# Binding a loop-rich surface on a C-type lectin domain

A surface made mostly of loops asks several things of a partner at once. Its exposed backbone needs hydrogen bonds, its nonpolar side chains need cover, and its charges need compensation when water is displaced. The site considered here, on a C-type lectin domain-containing protein from Myida, presents all three demands to a helical minibinder of 90 residues.

Target sequence: MSRHSVLTFLVSLGLASCAGARCPDGFLTHGEKCYHFSHDTETYSGARAICSEDLGNGYLVEIDSMEENNFLAGEAKRLNQYYRIGLNDLAEEGQWVWSHSLRHAEFTKWTPGEPDNWTNDENCAQLRPDGDWNDIPCSQLKNYICETDASQEPRPVG

Starting binder: MSEEERKRIDKIRIKQAERAIKKLEEYLKKNGDNDEAVERFFEKHPEYDYLIDAGSKVLETHYPDSEAYKKNKEMIERTRRYRRRKRRRQ

This is the structural model for those sequences.
């Protein structure tokens, strides 16, 4: 057995998955993204600030695909918890945008019948353990998910 | 970021601030126009304080001569007074 064959095999099977992404401590890695599922509750404003200032220069999670949603929902189901996400219609009622990118949501996973445009108080959104979303008051205290991009470099130990 | 993406983001930030200011104005009309009412509003709706702050910075930095800034300038200053008072209590 040649050393090149063994090294190539090990690099192909092991190191490629490790070399592709790095996330801050306490974050889960999925694809090119890192996610932090909070242990505390916050309002929209508090969660947004914690994600950006305290947790990896992140932002409230933006969910752009069913695949991403399924990963997040699987973790929410495992933790048996509802999570605030970055979706809101604070600029214009019924026009849902992501809090960081400020893009309109193209992918959505609303529970059937949601959002119903009922009140000024339900301008934010949460991910449910079943993977659907519903609107919630931005002032409501909820667990939250922060997102950041994975890096290609080891993060310095602080 | 491209100039066009920045302008897109700016438009949304300004719109968020304008809606939050409109909500504050409606609240003050119902509940009395005074600093105590402003404090109660932002204690109940801290998201609107953030949105006005973010949008006002965009307006002042990039659009200081705009009609959006001129017509909302008084309410923007009201929210700054609230933020100054909030910081003093901390």
């Amino acid at each position: 057995m040649s050393r090149h064959s063994v090294l190539t095999f090990l690099v192909s099977l092991g190191l490629a998955s490790c070399a592709g992404a790095r996330c801050p401590d306490g974050f889960l890695t999925h694809g090119e993204k890192c996610y932090h599922f909070s242990h505390d509750t916050e309002t929209y404003s508090g969660a947004r600030a914690i994600c950006s200032e305290d947790l990896g220069n992140g932002y409230l999670v933006e969910i752009d695909s069913m695949e991403e949603n399924n990963f997040l929902a699987g973790e929410a189901k495992r933790l048996n918890q509802y999570y605030r996400i970055g979706l809101n219609d604070l600029a214009e009622e019924g026009q849902w945008v992501w809090s960081h990118s400020l893009r309109h949501a193209e992918f959505t996973k609303w529970t059937p019948g949601e959002p119903d445009n009922w009140t000024n108080d339900e301008n934010c959104a949460q991910l449910r353990p079943d993977g659907d979303w519903n609107d919630i008051p931005c002032s409501q205290l909820k667990n939250y998910i922060c997102e950041t991009d994975a890096s290609q470099e080891p993060r310095p130990v602080g | 970021m491209s100039e066009e993406e920045r302008k897109r983001i700016d438009k949304i930030r300004i719109k968020q601030a304008e809606r939050a200011i409109k909500k504050l104005e409606e609240y003050l009309k119902k509940n009395g126009d005074n600093d105590e009412a402003v404090e109660r509003f932002f204690e109940k709706h801290p998201e609107y304080d953030y949105l006005i702050d973010a949008g006002s910075k965009v307006l002042e930095t990039h659009y200081p001569d705009s009609e959006a800034y001129k017509k909302n300038k008084e309410m923007i200053e009201r929210t700054r007074r609230y933020r100054r008072r909030k910081r003093r209590r901390q």

Helix 1 of the binder runs from the target's Leu102 and Arg103 to its Ala91 and acidic Asp89, Glu92 and Glu93. Helix 3 meets the target's Tyr44, Ser45, Arg48, Leu90 and Cys138. Each step mutates the template, meaning the best design so far. All structures and outcomes are computed predictions, untested by experiment.

## 1. Q16R

The binder's Gln16, which rests against target Ala91, becomes arginine. The predicted interaction suffers badly, and the template is kept. The variant has no reliably modelled position on the target, so the cause is uncertain, but a longer, charged side chain may fit poorly beside this nonpolar spot.

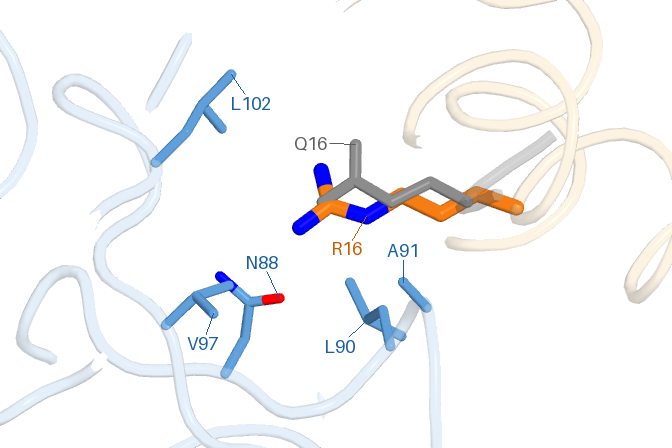
Q16R near target Leu90, Ala91 and Val97, with the old side chain in gray, the new one in orange and target residues in blue. The close-ups each come from a single predicted structure, whose polar contacts are dashed; the text goes by what most predictions agree on, which may be fewer bonds.

## 2. R8V, R13K and L51S

Binder Arg8 hydrogen-bonds to the backbone of target Ser101 and Leu102, while Arg13 and Leu51 touch target Leu102 and Leu90, respectively. Our model estimates that the three mutations greatly diminish binding. No clear binding mode emerges. Valine cannot make arginine's side-chain hydrogen bonds, though its share of the loss is unknown.

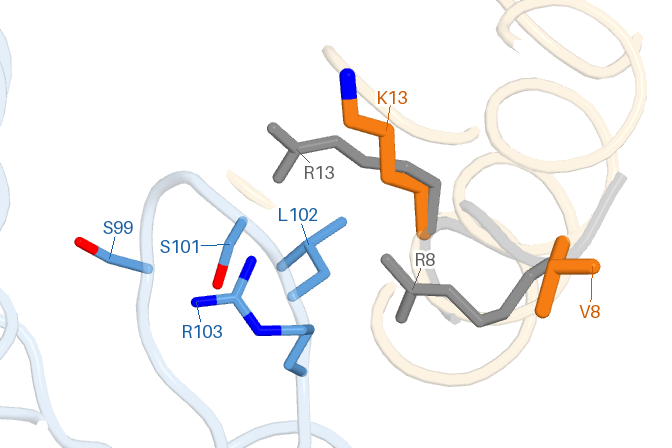
R8V and R13K, overlaid on the template's pose, near target Ser101, Leu102 and Arg103.

## 3. R13L, Y48F and Y50D

The binder's Arg13, Tyr48 and Tyr50 lie against target Leu102, Leu90 and Arg48, respectively. With these mutations, it is expected to bind much as before, and the template stands. Leu13 keeps the Leu102 contact, Phe48 only grazes Leu90, and Asp50 hydrogen-bonds to target Ser45. Gains and losses may cancel.

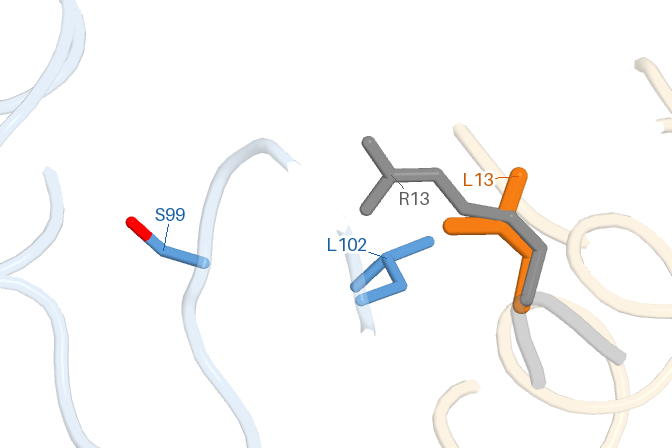
R13L beside target Ser99 and Leu102.

## 4. I9V and R13Y

Binder Ile9 and Arg13 both touch target Leu102. With valine and tyrosine in their places, predicted affinity falls sharply. The complex cannot be modelled with confidence; shrinking one neighbour of Leu102 while giving another a rigid ring might spoil the fit.

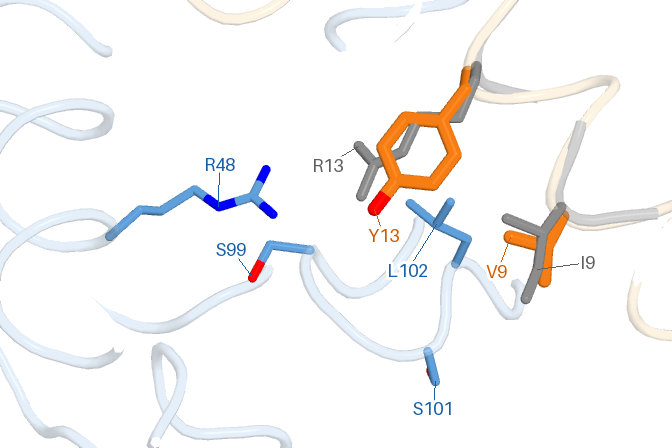
I9V and R13Y near target Arg48, Ser101 and Leu102.

## 5. L51W

Binder Leu51, in contact with target Leu90, becomes tryptophan. The modelled interaction suffers severely. There is no dependable structure to inspect, but the large indole ring plausibly needs more room than this position offers.

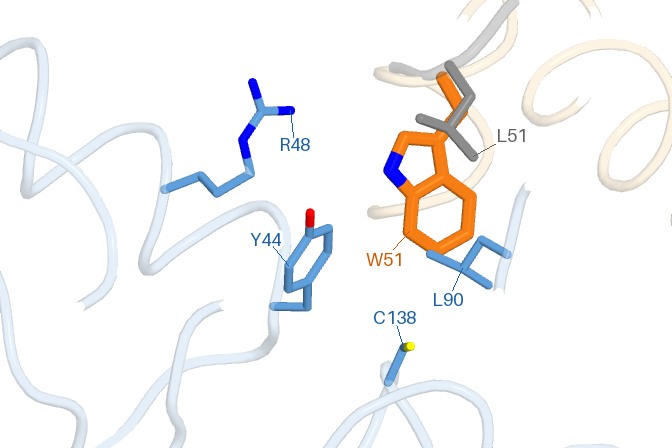
L51W among target Tyr44, Arg48, Leu90 and Cys138.

## 6. I9V and R19L

Binder Ile9 touches target Leu102. Binder Arg19 lies along the target's acidic loop, hydrogen-bonding to the Asp89 backbone and pairing with Glu93. Our model estimates that these mutations diminish binding, and the variant's placement is uncertain. Leucine can supply neither polar interaction, although I9V may also contribute.

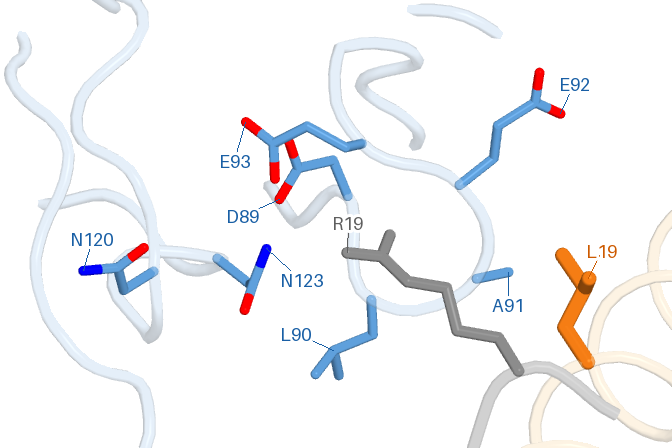
R19L beside the target loop from Asp89 to Glu93.

## 7. Q16N and K23L

Binder Gln16 contacts target Ala91, whereas binder Lys23 has no lasting partner. With both mutated, the binder is predicted to bind far less avidly. No convincing complex results. Asparagine could be too short to reach Ala91, but an effect of K23L cannot be excluded.

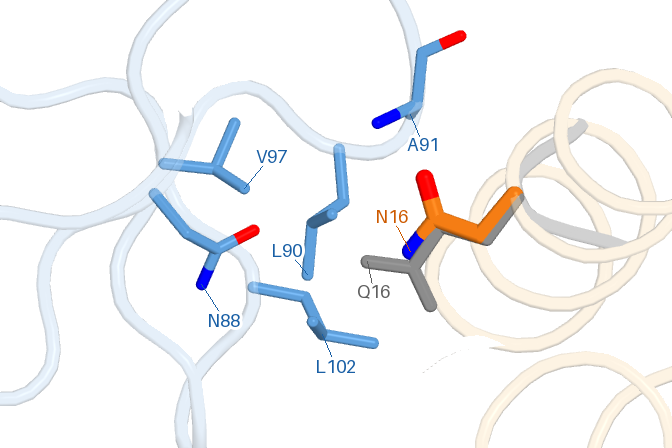
Q16N, superimposed on the template's pose, near target Leu90, Ala91 and Val97.

## 8. R13N

Binder Arg13, which leans on target Leu102, becomes asparagine. Predicted affinity falls, and the binding geometry is left unresolved. Arginine's hydrocarbon stem probably gives Leu102 a cover that leucine can also provide but a short, polar side chain cannot.

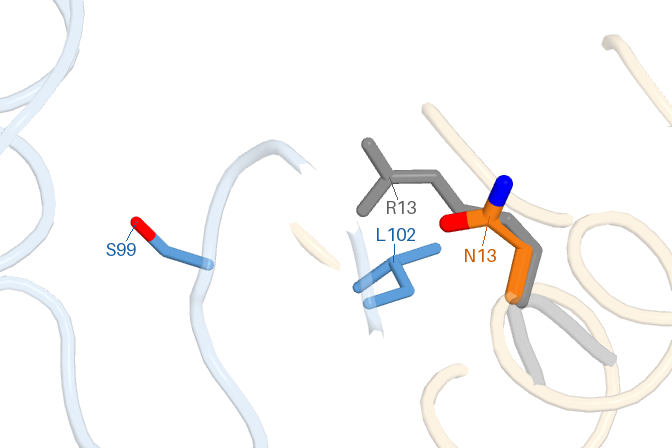
R13N beside target Ser99 and Leu102.

## 9. I9R

Binder Ile9, whose contact with target Leu102 is purely nonpolar, becomes arginine. The predicted interaction benefits, and this variant becomes the template. Arg9 still lies against Leu102 and adds hydrogen bonds to the backbone of target His100 and Ser101. The likely advantage is that its stem preserves packing while its guanidinium group reaches the loop's carbonyl oxygens.

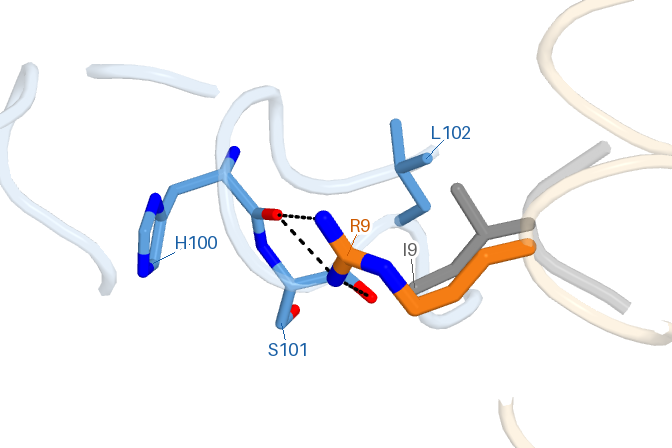
I9R beside target His100, Ser101 and Leu102.

## 10. P46I

Pro46, in binder helix 3, sits against target Ser45 and is exchanged for isoleucine. Our model estimates diminished binding, so proline stays. Ile46 makes no persistent contact, binder Tyr50 now meets Ser45, and binder Arg13 comes near the like-charged target Arg48. Proline may help seat this helix.

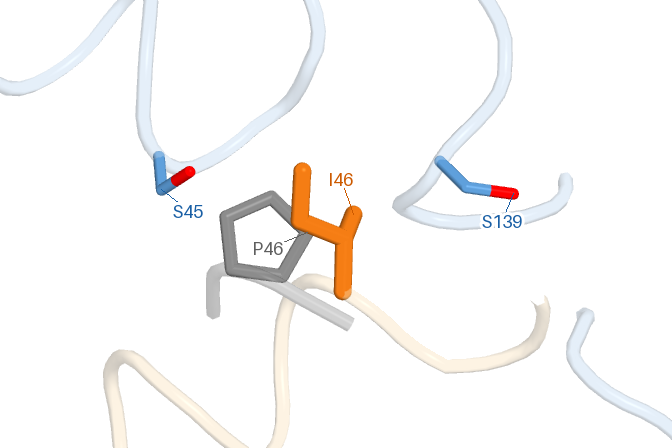
P46I near target Ser45 and Ser139.

## 11. Q16M and R80K

Binder Gln16 touches target Ala91, while Arg80, in helix 4, has no stable contact. With these mutations, the binder is expected to bind less avidly. Met16 reaches both Leu90 and Ala91 on the target, but binder Arg19 loses Ala91 and binder Glu47 loses target Tyr44. Extra local packing seems to come at a cost elsewhere.

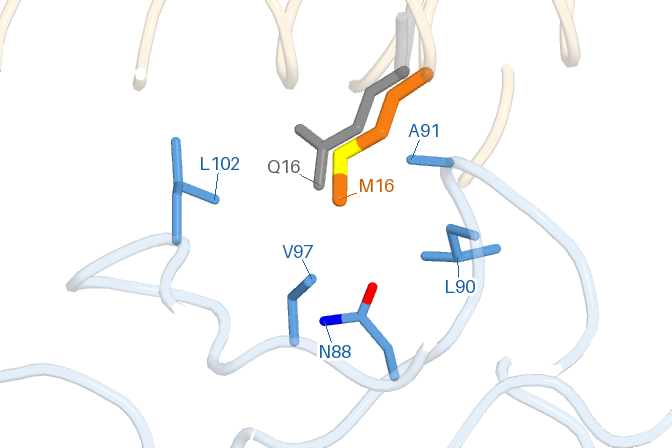
Q16M near target Leu90, Ala91 and Val97.

## 12. E5G and R9Q

Binder Glu5 forms a salt bridge with target Arg103, and Arg9 bonds to the target backbone at His100 and Ser101. With both replaced, computed affinity falls steeply, leaving no trustworthy pose. Glycine removes a charge and tends to loosen helices, while glutamine lacks arginine's reach; either could be responsible.

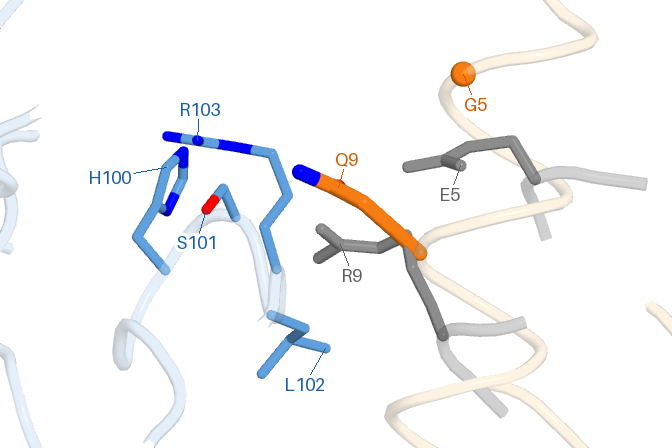
E5G and R9Q beside the target loop from His100 to Arg103.

## 13. Q16M and R19K

Binder Gln16 rests on target Ala91. In this template, Arg19 bonds to the backbone of target Asp89 and Leu90 and pairs with Glu93. The predicted interaction with the double variant suffers greatly. No well-defined complex is available to explain why, though altering neighbouring helical turns together may weaken the hold on this loop.

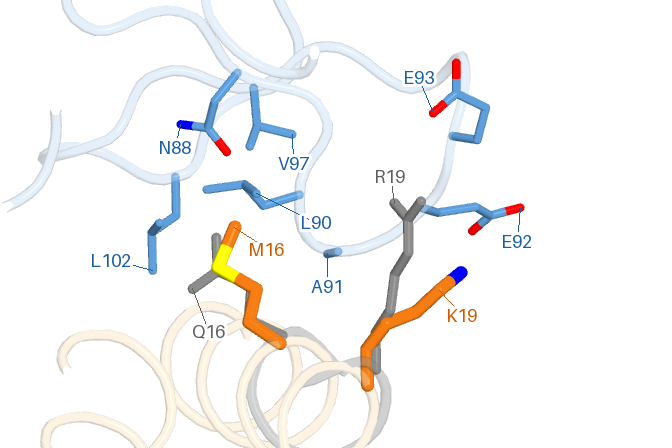
Q16M and R19K near target Leu90, Ala91, Glu92 and Glu93.

## 14. R13L and Q16M

Binder Arg13 and Gln16, touching target Leu102 and Ala91 respectively, both become nonpolar. Our model estimates essentially unchanged binding, and the template is retained. Both contacts survive. Binder Tyr50 gains a hydrogen bond to target Arg48, while Pro46 and Glu47 lose their packing against target Ser45 and Tyr44. Comparison with step 11 suggests that R13L may offset a cost of Q16M.

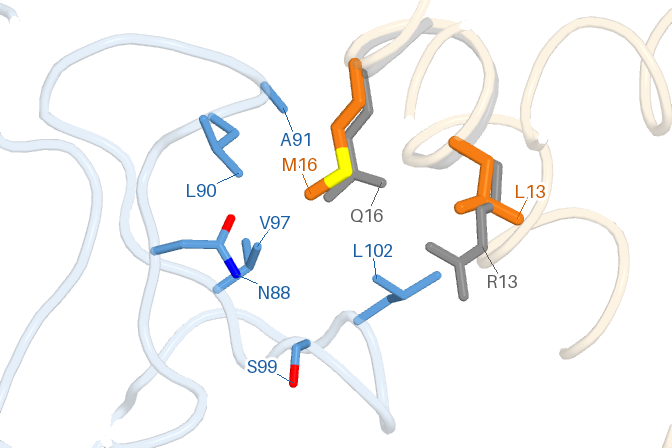
R13L and Q16M near target Leu90, Ala91 and Leu102.

## 15. R19K and L51A

Binder Arg19 spans the target loop from Asp89 to Glu93, and Leu51 touches target Leu90. With these mutations, the binder is predicted to bind more avidly, and both enter the template.

Lys19 keeps the Asp89 backbone bond and the Glu93 salt bridge, while Ala51 has no regular contact. Binder Lys15 and Gln16 gain packing against target Ala91 and Leu90, respectively. Helix 3 gives up some contact with target Tyr44 and Ser45, and binder Arg13 approaches target Arg48. Smaller side chains may let helix 1 settle against the loop. Neither mutation can be credited alone, and the contrast with step 13 suggests that lysine's value depends on its neighbours.

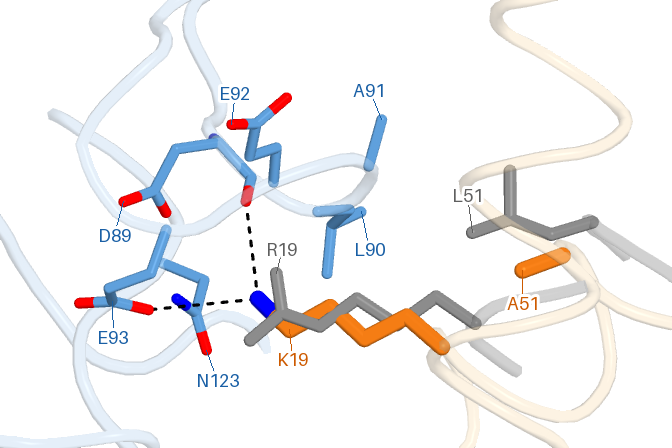
R19K and L51A near target Asp89, Leu90 and Glu93.

## 16. K11E, R13L and K44E

Binder Lys11 has no steady partner, Arg13 touches target Leu102 close to the positive target Arg48, and Lys44 brushes target Ser139. With the three mutations, predicted affinity rises, and all are carried forward.

Leu13 covers Leu102 without placing a charge near Arg48, while Glu11 and Glu44 remain peripheral. Binder Lys19 and Tyr50 gain contacts with target Leu90 and Tyr44, respectively. Relief of repulsion is a plausible cause, but earlier variants containing R13L are neutral, so the new template or the broader drop in positive charge may matter.

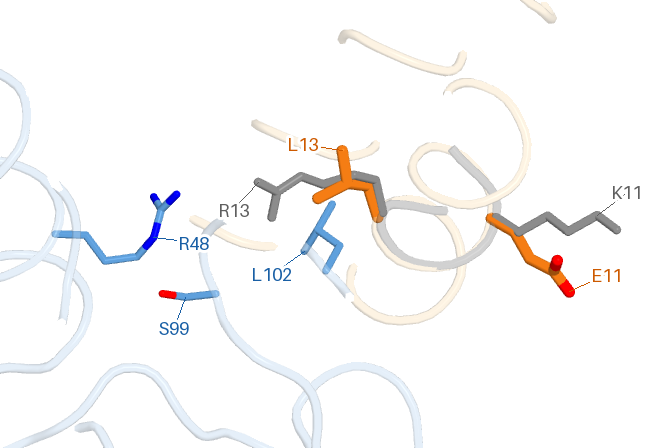
K11E and R13L with target Arg48, Ser99 and Leu102.

## 17. H62R and A68V

Neither His62 in binder helix 3 nor Ala68 in helix 4 consistently touches the target. The modelled interaction is essentially unaffected by their mutation, and the template stands. The new residues also lack stable contacts, which probably explains the result, although binder Lys19 loses its contact with target Leu90.

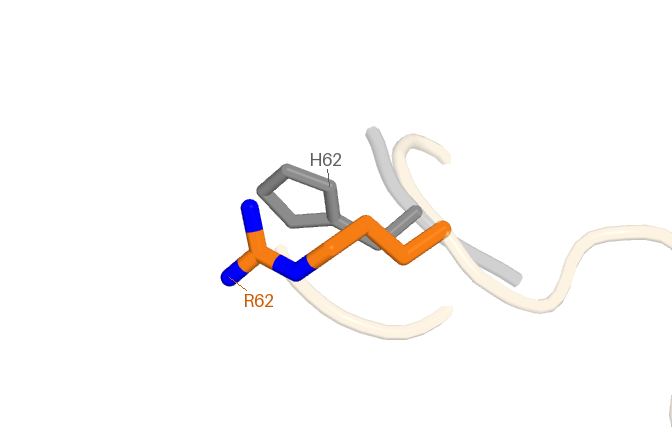
H62R, with no target residue close enough to be drawn.

## What this target asks of a binder

The best design is the template from step 16, carrying I9R, K11E, R13L, R19K, K44E and L51A. Its predicted binding is far better than that of the starting binder, and its interface is modelled with confidence.

Final binder: MSEEERKRRDEILIKQAEKAIKKLEEYLKKNGDNDEAVERFFEEHPEYDYAIDAGSKVLETHYPDSEAYKKNKEMIERTRRYRRRKRRRQ

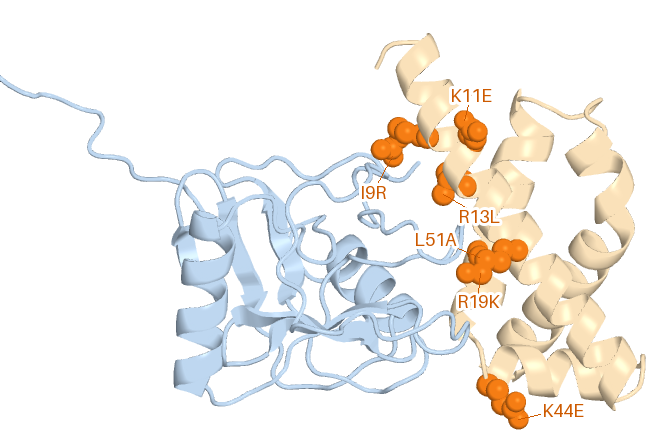
The final complex, with the target in pale blue, the binder in pale orange and side chains that differ from the start as orange spheres.

The predictions favor a helix that surrounds target Leu102 with hydrocarbon while bonding to the adjacent backbone. On the binder, Arg8 and Arg9 supply the hydrogen bonds, and Ile12, Leu13 and the stem of Arg9 supply the cover. Binder Glu5 complements target Arg103.

At the acidic loop, they favor positive side chains flanking a glutamine. Binder Lys15 pairs with target Glu92, Gln16 fits against target Leu90 and Ala91, and Lys19 bonds to the backbone of target Asp89. In binder helix 3, Pro46 meets target Thr43, Glu47 lies against target Leu90 and Cys138, and Tyr50 engages target Tyr44 and Arg48. A small alanine suits binder position 51, at least alongside Lys19.

The clearest binder mutations to avoid, each predicted to weaken binding on its own, are arginine at 16, tryptophan at 51, asparagine at 13 and isoleucine at 46. Removing Glu5, Arg8, Arg9 or the positive charge at 19 also looks unfavorable, although that evidence comes from combined mutations.